# Designing a helical minibinder against the edge of a reductase: a review of substitutions

This site poses a problem of mixed chemistry. A binder has to cover a greasy strip and satisfy exposed backbone while sitting among many positive charges and a few negative ones. The target is NADPH-dependent 7-cyano-7-deazaguanine reductase, an enzyme of the bacterial pathway to the modified nucleoside queuosine. Both the structures and the shifts in binding described here are computed by a model that judges predicted interfaces; nothing has been measured.

Target sequence: MADIKILETFPNPAPARDYVIEHTHHEFTSVCPITGHPDFADITVRYVADKICVELKSLKLYFHAYRNEGIFFEAVTNRICDDLGKVLNPRSLMVISEWKARGGFTSRITAEWKRKRKS

Starting binder sequence: NEARRRRMKILNSQIRDVAAMLRIVEARLDELERAGMKGSREYKRLDRIRDLLYAITDRLQDGIAGLA

Backbone model:
Amino acid sequence: MADIKILETFPNPAPARDYVIEHTHHEFTSVCPITGHPDFADITVRYVADKICVELKSLKLYFHAYRNEGIFFEAVTNRICDDLGKVLNPRSLMVISEWKARGGFTSRITAEWKRKRKS
Amino acid sequence: NEARRRRMKILNSQIRDVAAMLRIVEARLDELERAGMKGSREYKRLDRIRDLLYAITDRLQDGIAGLA
């Protein structure tokens, strides 16, 4: 099971700017919880950092940890979004998954994280 | 500079630990919500704990930013 503790961070080098960071991982795989067969996706993480950025090698390891996880497309996309949001507390975050054809469908799922600590 | 890297590792570990606690707290809040218990004392207590955990995250992230 993918553990949120895999993710590493580093200081945002330009915190005075709202610049967009986009990382796409083309080798994501998880397991269909119904059939047990592997599913394949491109996962895009798009965010505007506040204080910290995610370190790419750790993000790759975090994604790789899903390879044997039986999880629906909708669930894994939202879980990645929630985990990154909790770790990064970014100004904005969106996670987009694009799944290879299965049963005549391709699927594209978008999850948007909203900062919850606004008091 | 090795001391700075060690401090960054510690702060990162703490940020990740707090994020794991948030995952647990939010899972319980979701359960209570599905059960129609947003008005319960447990929900209100956990909701307040969630706020505190995010505030701790913010302070830990300040620590990371200060090492830049």

On the target, Phe10, Pro11, Ile52, Val87 and Trp113 supply the nonpolar surface. Lys5, Lys51, Arg79, Lys86, Lys116 and Arg117 bring positive charge, while Glu8, Asp50 and Asp83 bring negative charge. The starting binder, a 68-residue minibinder, lays two helices across this surface. Helix 1 runs along Ile4, Lys5, Thr9, Lys86 and Val87, and helix 2 covers Lys51, Ile52 and Pro11. Each substitution below is made on the best design so far, and the question each time is whether the new side chain suits its neighbours better than the old one.

1. The first design carries p.Leu22Phe, on helix 1 of the binder. In the starting design, Leu22 rests against the target's Lys86. Summary for p.Leu22Phe: a predicted setback, so Leu22 stays. The model does not place Phe22 with confidence, so its new contacts are unknown. One possible reason is size: the bulkier aromatic ring may not fit where leucine lies along the lysine.

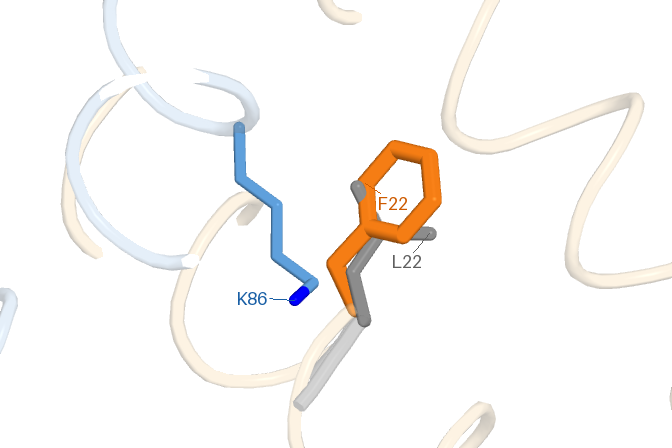
The binder's p.Leu22Phe beside the target's Lys86, with the old side chain in gray, the new one in orange and the target in blue. Throughout, dashed lines are the polar contacts of just the one model drawn; a bond that most other predictions lack is treated as absent in the text.

2. The next design carries p.Arg23Gln, one position further along helix 1. Arg23 touches the target's Ile4 and forms a salt bridge with Asp83, but it also lies near Arg79, a like charge. If p.Arg23Gln is made, binding to the target is likely to be comparable, and the substitution is not carried forward. Gln23 still reaches Ile4, adds contact with Lys86 and hydrogen-bonds to Asp83. Elsewhere, the binder's Asp47 gains a salt bridge with the target's Arg117. Losing the charge pair with Asp83 may be offset by escaping the repulsion from Arg79.

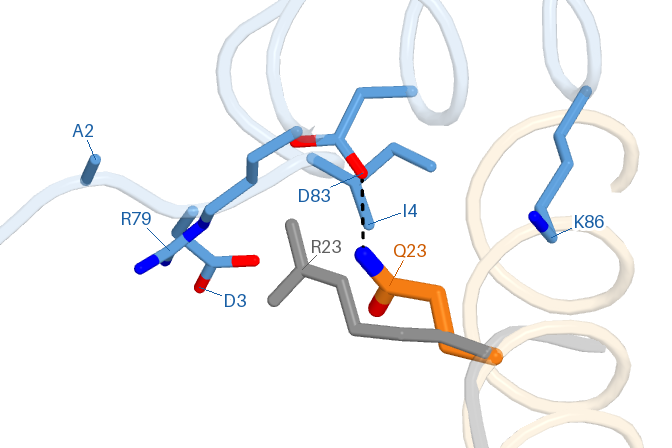
p.Arg23Gln on the binder, near the target's Ile4, Arg79, Asp83 and Lys86.

3. This design pairs p.Asn12Thr on helix 1 with p.Ala55Lys on helix 2. Asn12 hydrogen-bonds to the target's Thr9 and to its backbone, and packs against it; Ala55 has no steady contact with the target. The sequence containing p.Asn12Thr + p.Ala55Lys is predicted to bind the target more loosely, and neither substitution is kept. Neither new side chain is placed reliably. Threonine lacks the amide group of asparagine, which may cost hydrogen bonding at Thr9, but the added lysine could matter too, and this design cannot separate them.

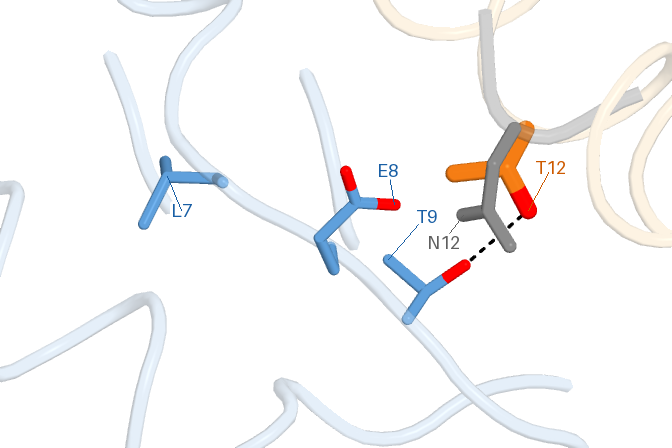
p.Asn12Thr on the binder, near the target's Leu7, Glu8 and Thr9.

4. Here the substitution is p.Ile15Trp, in the middle of helix 1, where Ile15 packs against the target's Val87. Assessed p.Ile15Trp; the binder is predicted to underperform the best design so far, and Ile15 remains. No dependable position emerges for Trp15. Tryptophan is nonpolar enough for this spot but much larger than isoleucine, so crowding is a plausible cause.

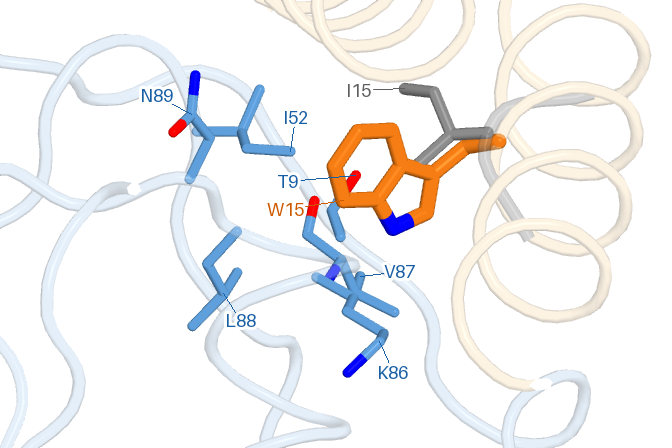
p.Ile15Trp laid onto the earlier design's pose, near the target's Ile52, Val87 and Leu88.

5. This design joins p.Glu26Tyr on helix 1 to p.Tyr54Asp on helix 2. Glu26 forms a salt bridge with the target's Lys86, and Tyr54 lies against Lys116. Should p.Glu26Tyr + p.Tyr54Asp be adopted, the target is expected to be held more weakly, so both original residues stay. The new contacts are not resolved for either position. Tyrosine cannot supply the negative charge that Glu26 offers Lys86, which may contribute, but the share due to each substitution is unknown.

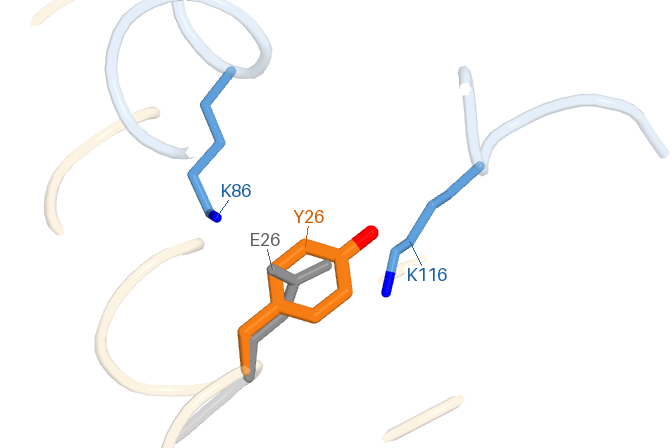
p.Glu26Tyr laid onto the earlier design's pose, near the target's Lys86 and Lys116.

6. The substitution is p.Asp62Asn, near the end of helix 2. Asp62 packs against the target's Lys51 and forms a salt bridge with it. Summary for p.Asp62Asn: a predicted setback, and Asp62 is retained. Asn62 has no trustworthy placement. Asparagine is nearly the same size as aspartate but carries no charge, so the likeliest loss is the attraction to Lys51.

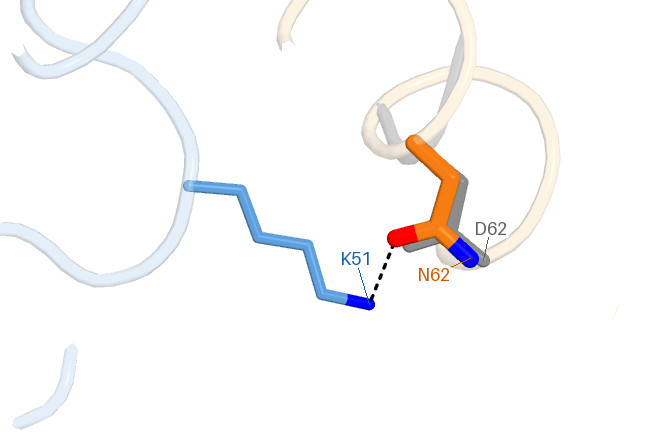
p.Asp62Asn on the binder, beside the target's Lys51.

7. This design carries p.Gln61Ser, next door on helix 2. Gln61 packs on the target's Lys51 and Ile52, and its side chain hydrogen-bonds to the backbone of Val87 and Leu88. If p.Gln61Ser is made, binding to the target is likely to be far better, and this becomes the best design so far. Ser61 keeps the contact with Lys51 and Ile52 but gives up both backbone hydrogen bonds. Elsewhere, the binder's Arg23 gains a hydrogen bond to the backbone of the target's Ala2 and contact with Lys86, Tyr54 reaches Trp113, and Arg59 no longer crowds Lys51. Serine's smaller size may allow this resettling, though the contacts do not fully account for so large a gain.

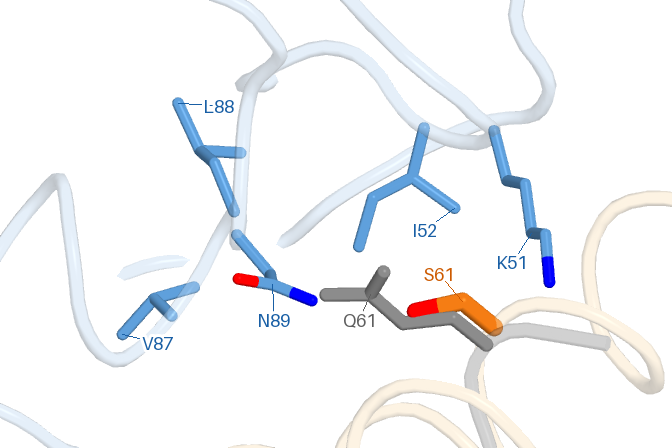
p.Gln61Ser on the binder, near the target's Lys51, Ile52, Val87 and Leu88.

8. With Ser61 in place, p.Asn12Asp is tried. Asn12 still hydrogen-bonds to the target's Thr9, through both its side chain and its backbone. The sequence containing p.Asn12Asp is predicted to bind the target more loosely, and it is set aside. Asp12 keeps the hydrogen bonds to Thr9 but now sits near Glu8. Two negative charges in proximity repel, which probably outweighs the bonds that survive. The binder's Ile64 also loses its contact with Phe10.

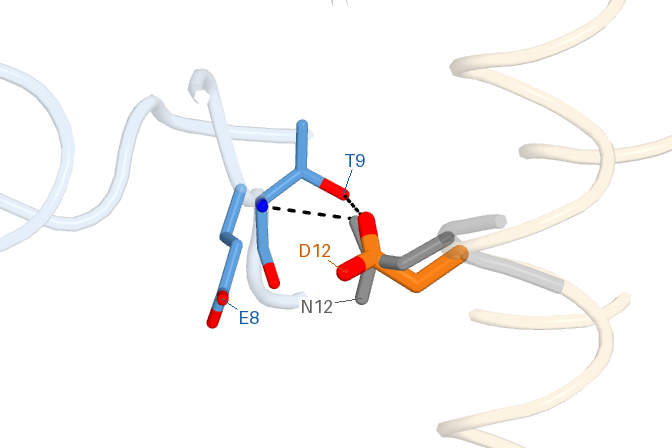
p.Asn12Asp on the binder, near the target's Glu8 and Thr9.

9. Position 26 returns alone with p.Glu26Asp. Glu26 packs against the target's Lys86 and pairs with its charge. Assessed p.Glu26Asp; the binder is predicted to outperform the best design so far and takes its place. Asp26 shows the same packing and the same salt bridge. The listed contacts therefore do not explain the gain; the shorter acid may simply suit the spacing to Lys86 better.

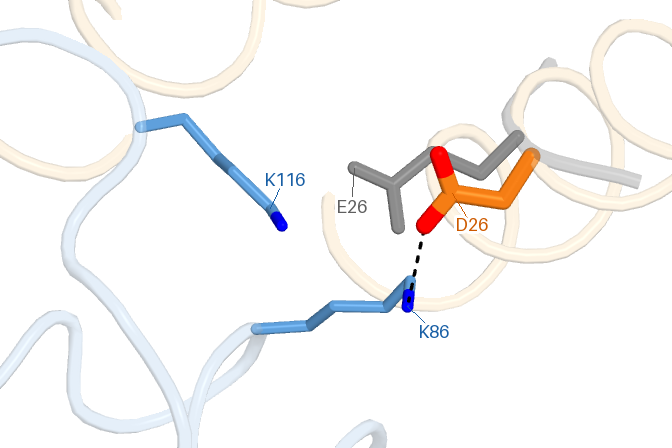
p.Glu26Asp on the binder, near the target's Lys86 and Lys116.

10. This design carries p.Ile15Met, a second replacement for the isoleucine beside the target's Val87. Should p.Ile15Met be adopted, the target is expected to be held far more weakly, so Ile15 stays again. Met15 makes only slight contact with Ile52 and Val87. Around it, the binder's Arg23 leaves Lys86 and comes near Arg79, and Tyr54 loses Trp113, although Asp58 gains a hydrogen bond to Asn89. Methionine is nonpolar too, so polarity is not the issue; its longer, more flexible chain may fill this spot less well than compact isoleucine.

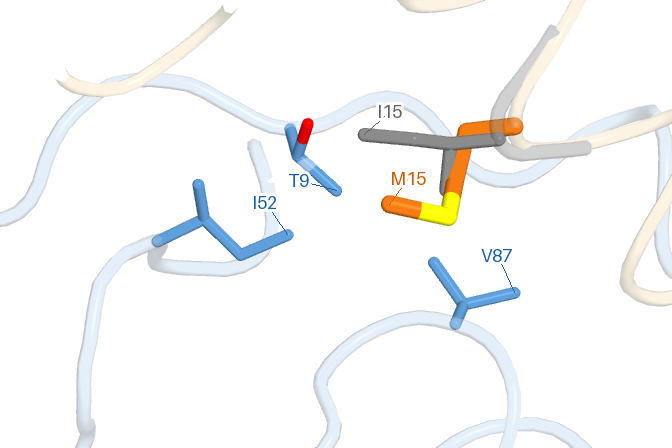
p.Ile15Met on the binder, near the target's Thr9, Ile52 and Val87.

11. Position 62 is tried again with p.Asp62Ala. Asp62 still packs on the target's Lys51 and pairs with its charge. Summary for p.Asp62Ala: a predicted setback, and the aspartate stays. Ala62 continues to touch Lys51, but the salt bridge is gone. As with asparagine here, the missing negative charge is the simplest explanation.

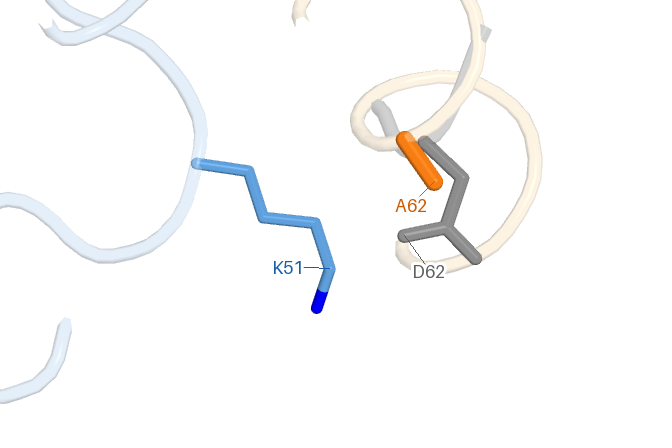
p.Asp62Ala on the binder, beside the target's Lys51.

12. This design carries p.Arg23Tyr. Arg23 now holds more than it did at the start: it packs on the target's Ile4 and Lys86, hydrogen-bonds to the backbone of Ala2 and forms a salt bridge with Asp83. If p.Arg23Tyr is made, binding to the target is likely to be poorer, and the arginine is kept. Tyr23 packs on Asp82 and Lys86 and hydrogen-bonds to Asp83, including its backbone. Even so, the salt bridge and the link to Ala2 are lost, as is the salt bridge between the binder's Asp17 and Lys5. Tyrosine can hydrogen-bond to Asp83 but cannot offer it a positive charge.

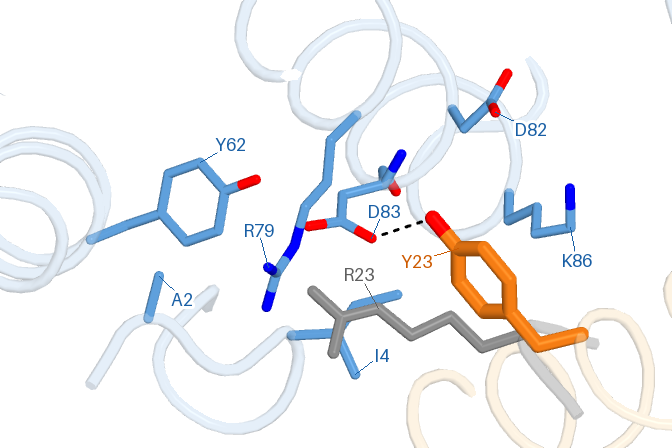
p.Arg23Tyr on the binder, near the target's Ala2, Ile4, Asp82, Asp83 and Lys86.

13. Here p.Arg23Glu is combined with p.Asp26Glu. Arg23 has the contacts just described, while Asp26 packs on the target's Lys86 and pairs with it. The sequence containing p.Arg23Glu + p.Asp26Glu is predicted to bind the target far more loosely, and neither substitution is carried forward. Glu26 preserves the salt bridge to Lys86, but Glu23 faces Asp83 as a like charge. Turning attraction into repulsion there is a likely factor, although the two changes were not tested apart in this design.

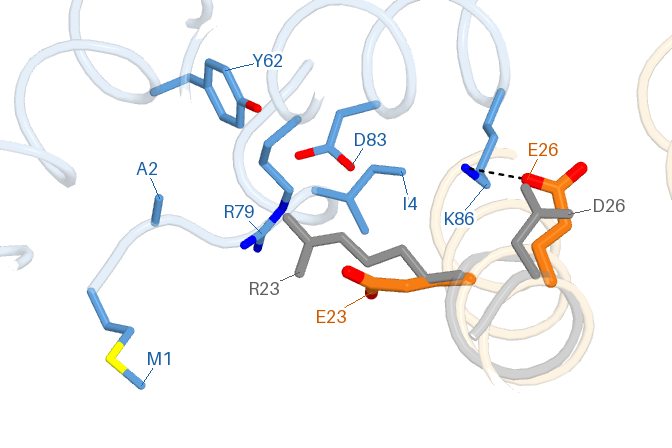
p.Arg23Glu + p.Asp26Glu on the binder, near the target's Ala2, Ile4, Asp83 and Lys86.

14. This design joins p.Arg16Leu on helix 1 to p.Ile64Met on helix 2. Arg16 packs on the target's Lys5, hydrogen-bonds to its backbone and forms a salt bridge with Glu8; Ile64 packs on Phe10, Pro11 and Ile52. Assessed p.Arg16Leu + p.Ile64Met; the binder is predicted to outperform the best design so far, and both substitutions are carried forward. Leu16 trades the polar links for packing on Lys5, Leu7 and Val87. Met64 keeps all three neighbours of Ile64, and the binder's Ile15 gains Ile52. Extra nonpolar contact may help, but the pair was never split, so neither substitution can claim the gain.

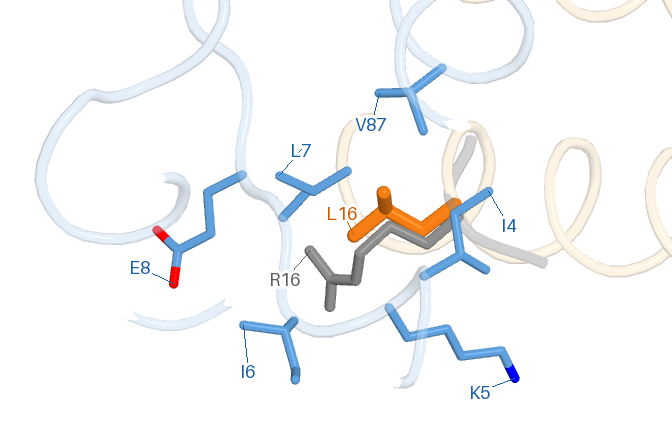
p.Arg16Leu on the binder, near the target's Lys5, Leu7, Glu8 and Val87.

15. On this new background, p.Asn12Asp is joined with p.Arg23Trp. Asn12 hydrogen-bonds to the target's Thr9; Arg23 packs on Met1, Ile4 and Lys86, bonds to the backbone of Ala2 and pairs with Asp83, despite lying near Arg79. Should p.Asn12Asp + p.Arg23Trp be adopted, the target is expected to be held far more weakly, so both are dropped. Asp12 keeps its bonds to Thr9 but again meets Glu8. Trp23 packs broadly and hydrogen-bonds to Asp83, yet has no charge to pair with it. Either change could contribute to the loss.

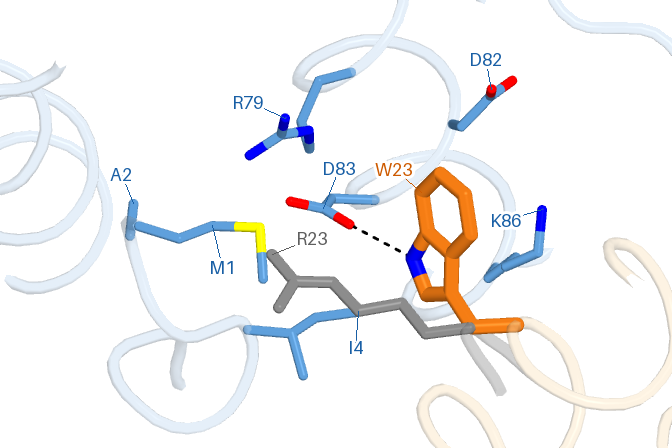
p.Arg23Trp on the binder, near the target's Ala2, Ile4, Arg79, Asp83 and Lys86.

16. Now p.Asn12Asp stands alone, on the background that contains Leu16. As before, Asn12 hydrogen-bonds to the target's Thr9 and its backbone. Summary for p.Asn12Asp: a large predicted setback, and Asn12 stays. This time the model gives Asp12 no settled position. Repulsion from Glu8 remains a reasonable guess, since the added negative charge is the main difference between the two side chains.

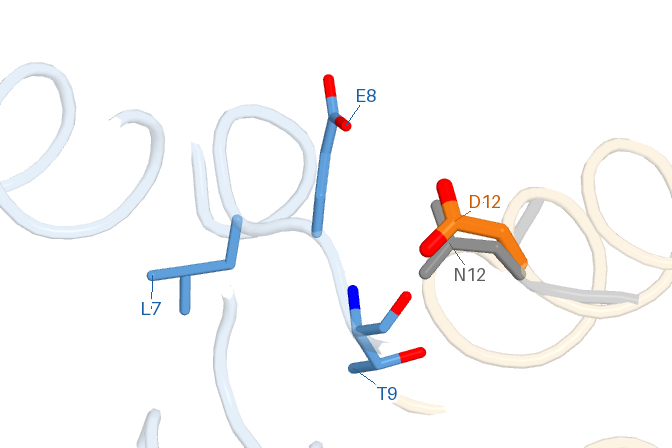
p.Asn12Asp laid onto the earlier design's pose, near the target's Leu7, Glu8 and Thr9.

17. This design adds p.Leu29Trp to p.Asn12Asp. Asn12 has its usual bonds to the target's Thr9, while Leu29, further along helix 1, has no steady contact with the target. If p.Asn12Asp + p.Leu29Trp is made, binding to the target is likely to be far poorer, and neither substitution is retained. Both new side chains lack a reliable placement. The aspartate alone is already predicted to be costly, so this result says little about Trp29.

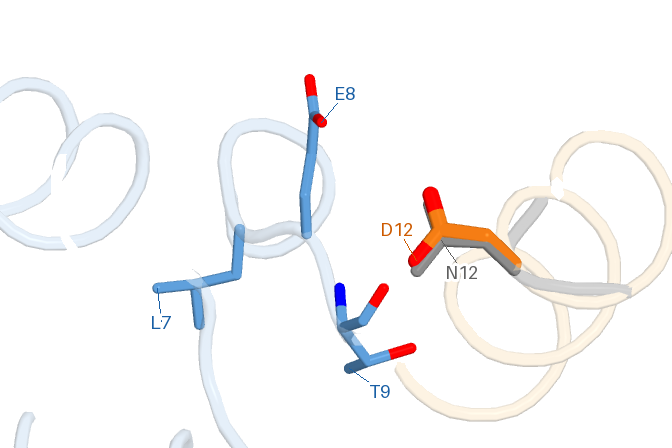
p.Asn12Asp laid onto the earlier design's pose, near the target's Leu7, Glu8 and Thr9.

18. Finally p.Arg23Tyr is tested on the background with Leu16 and Met64. Arg23 has the same broad set of contacts as in design 15, including the salt bridge with the target's Asp83. The sequence containing p.Arg23Tyr is predicted to bind the target far more loosely, and Arg23 remains. Tyr23 packs on Ile4, Asp83 and Lys86 and hydrogen-bonds to Asp83, but the bond to Ala2 disappears. Leu16 also loses Leu7, and Tyr54 loses Lys86. The missing positive charge opposite Asp83 is again the likeliest reason.

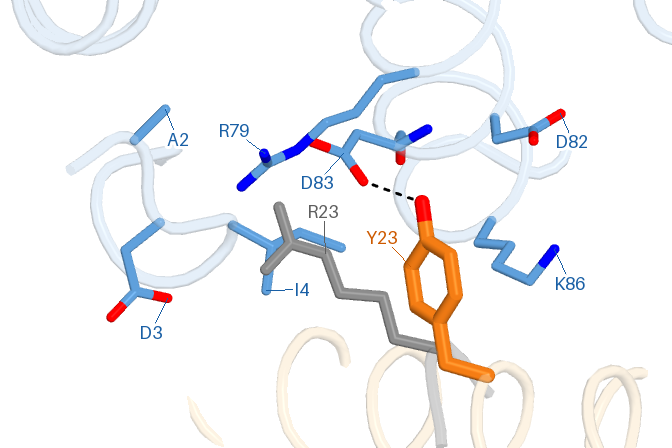
p.Arg23Tyr on the binder, near the target's Ala2, Ile4, Arg79, Asp83 and Lys86.

The overall best is the design from paragraph 14, which carries p.Arg16Leu + p.Glu26Asp + p.Gln61Ser + p.Ile64Met relative to the start. It is predicted to bind far better than the starting design.

Final binder sequence: NEARRRRMKILNSQILDVAAMLRIVDARLDELERAGMKGSREYKRLDRIRDLLYAITDRLSDGMAGLA

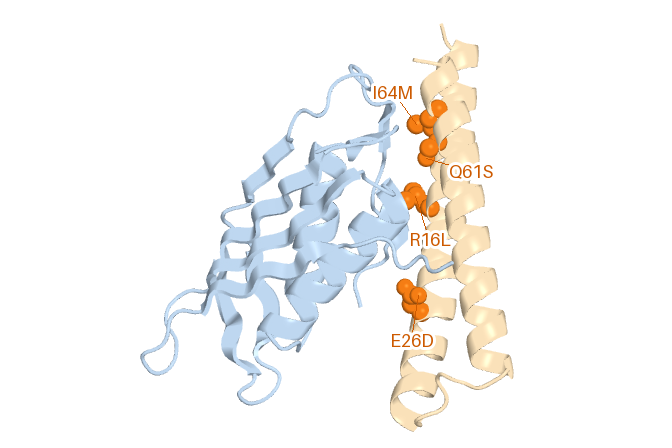
The whole final complex, with the target in pale blue, the binder in pale orange and the side chains that differ from the start as orange spheres.

What this target wants from a binder, as far as the predictions go, is charge placed precisely around a nonpolar core. Opposite Lys51, they favor an acid at position 62, since both uncharged replacements fare worse. Opposite Lys86, they favor an acid at position 26, with aspartate ahead of glutamate. Opposite Asp83, they favor arginine at position 23: tyrosine loses on two backgrounds, and glutamate and tryptophan lose in combinations. Glutamine matched arginine in the starting design, but it was not retried once Arg23 had gained its further contacts.

At position 12, beside Thr9 and Glu8, the predictions favor a neutral side chain that can hydrogen-bond, namely asparagine. Aspartate loses every time it appears, while threonine was tried only alongside another change. Near Val87 and Ile52, position 15 favors compact isoleucine over tryptophan or methionine, and position 22, against Lys86, favors leucine over phenylalanine. Position 61 favors small serine over glutamine, even at the cost of hydrogen bonds. Leucine at 16 and methionine at 64 are favored as a pair, with their separate merits unknown.

The main things to avoid are negative charge near Glu8 or Asp83, loss of the acids that face Lys51 and Lys86, and bulk at positions 15 and 22. A new side chain that still touches the target is not enough by itself: several substitutions here keep contact, lose a charge pair and are predicted to bind more weakly.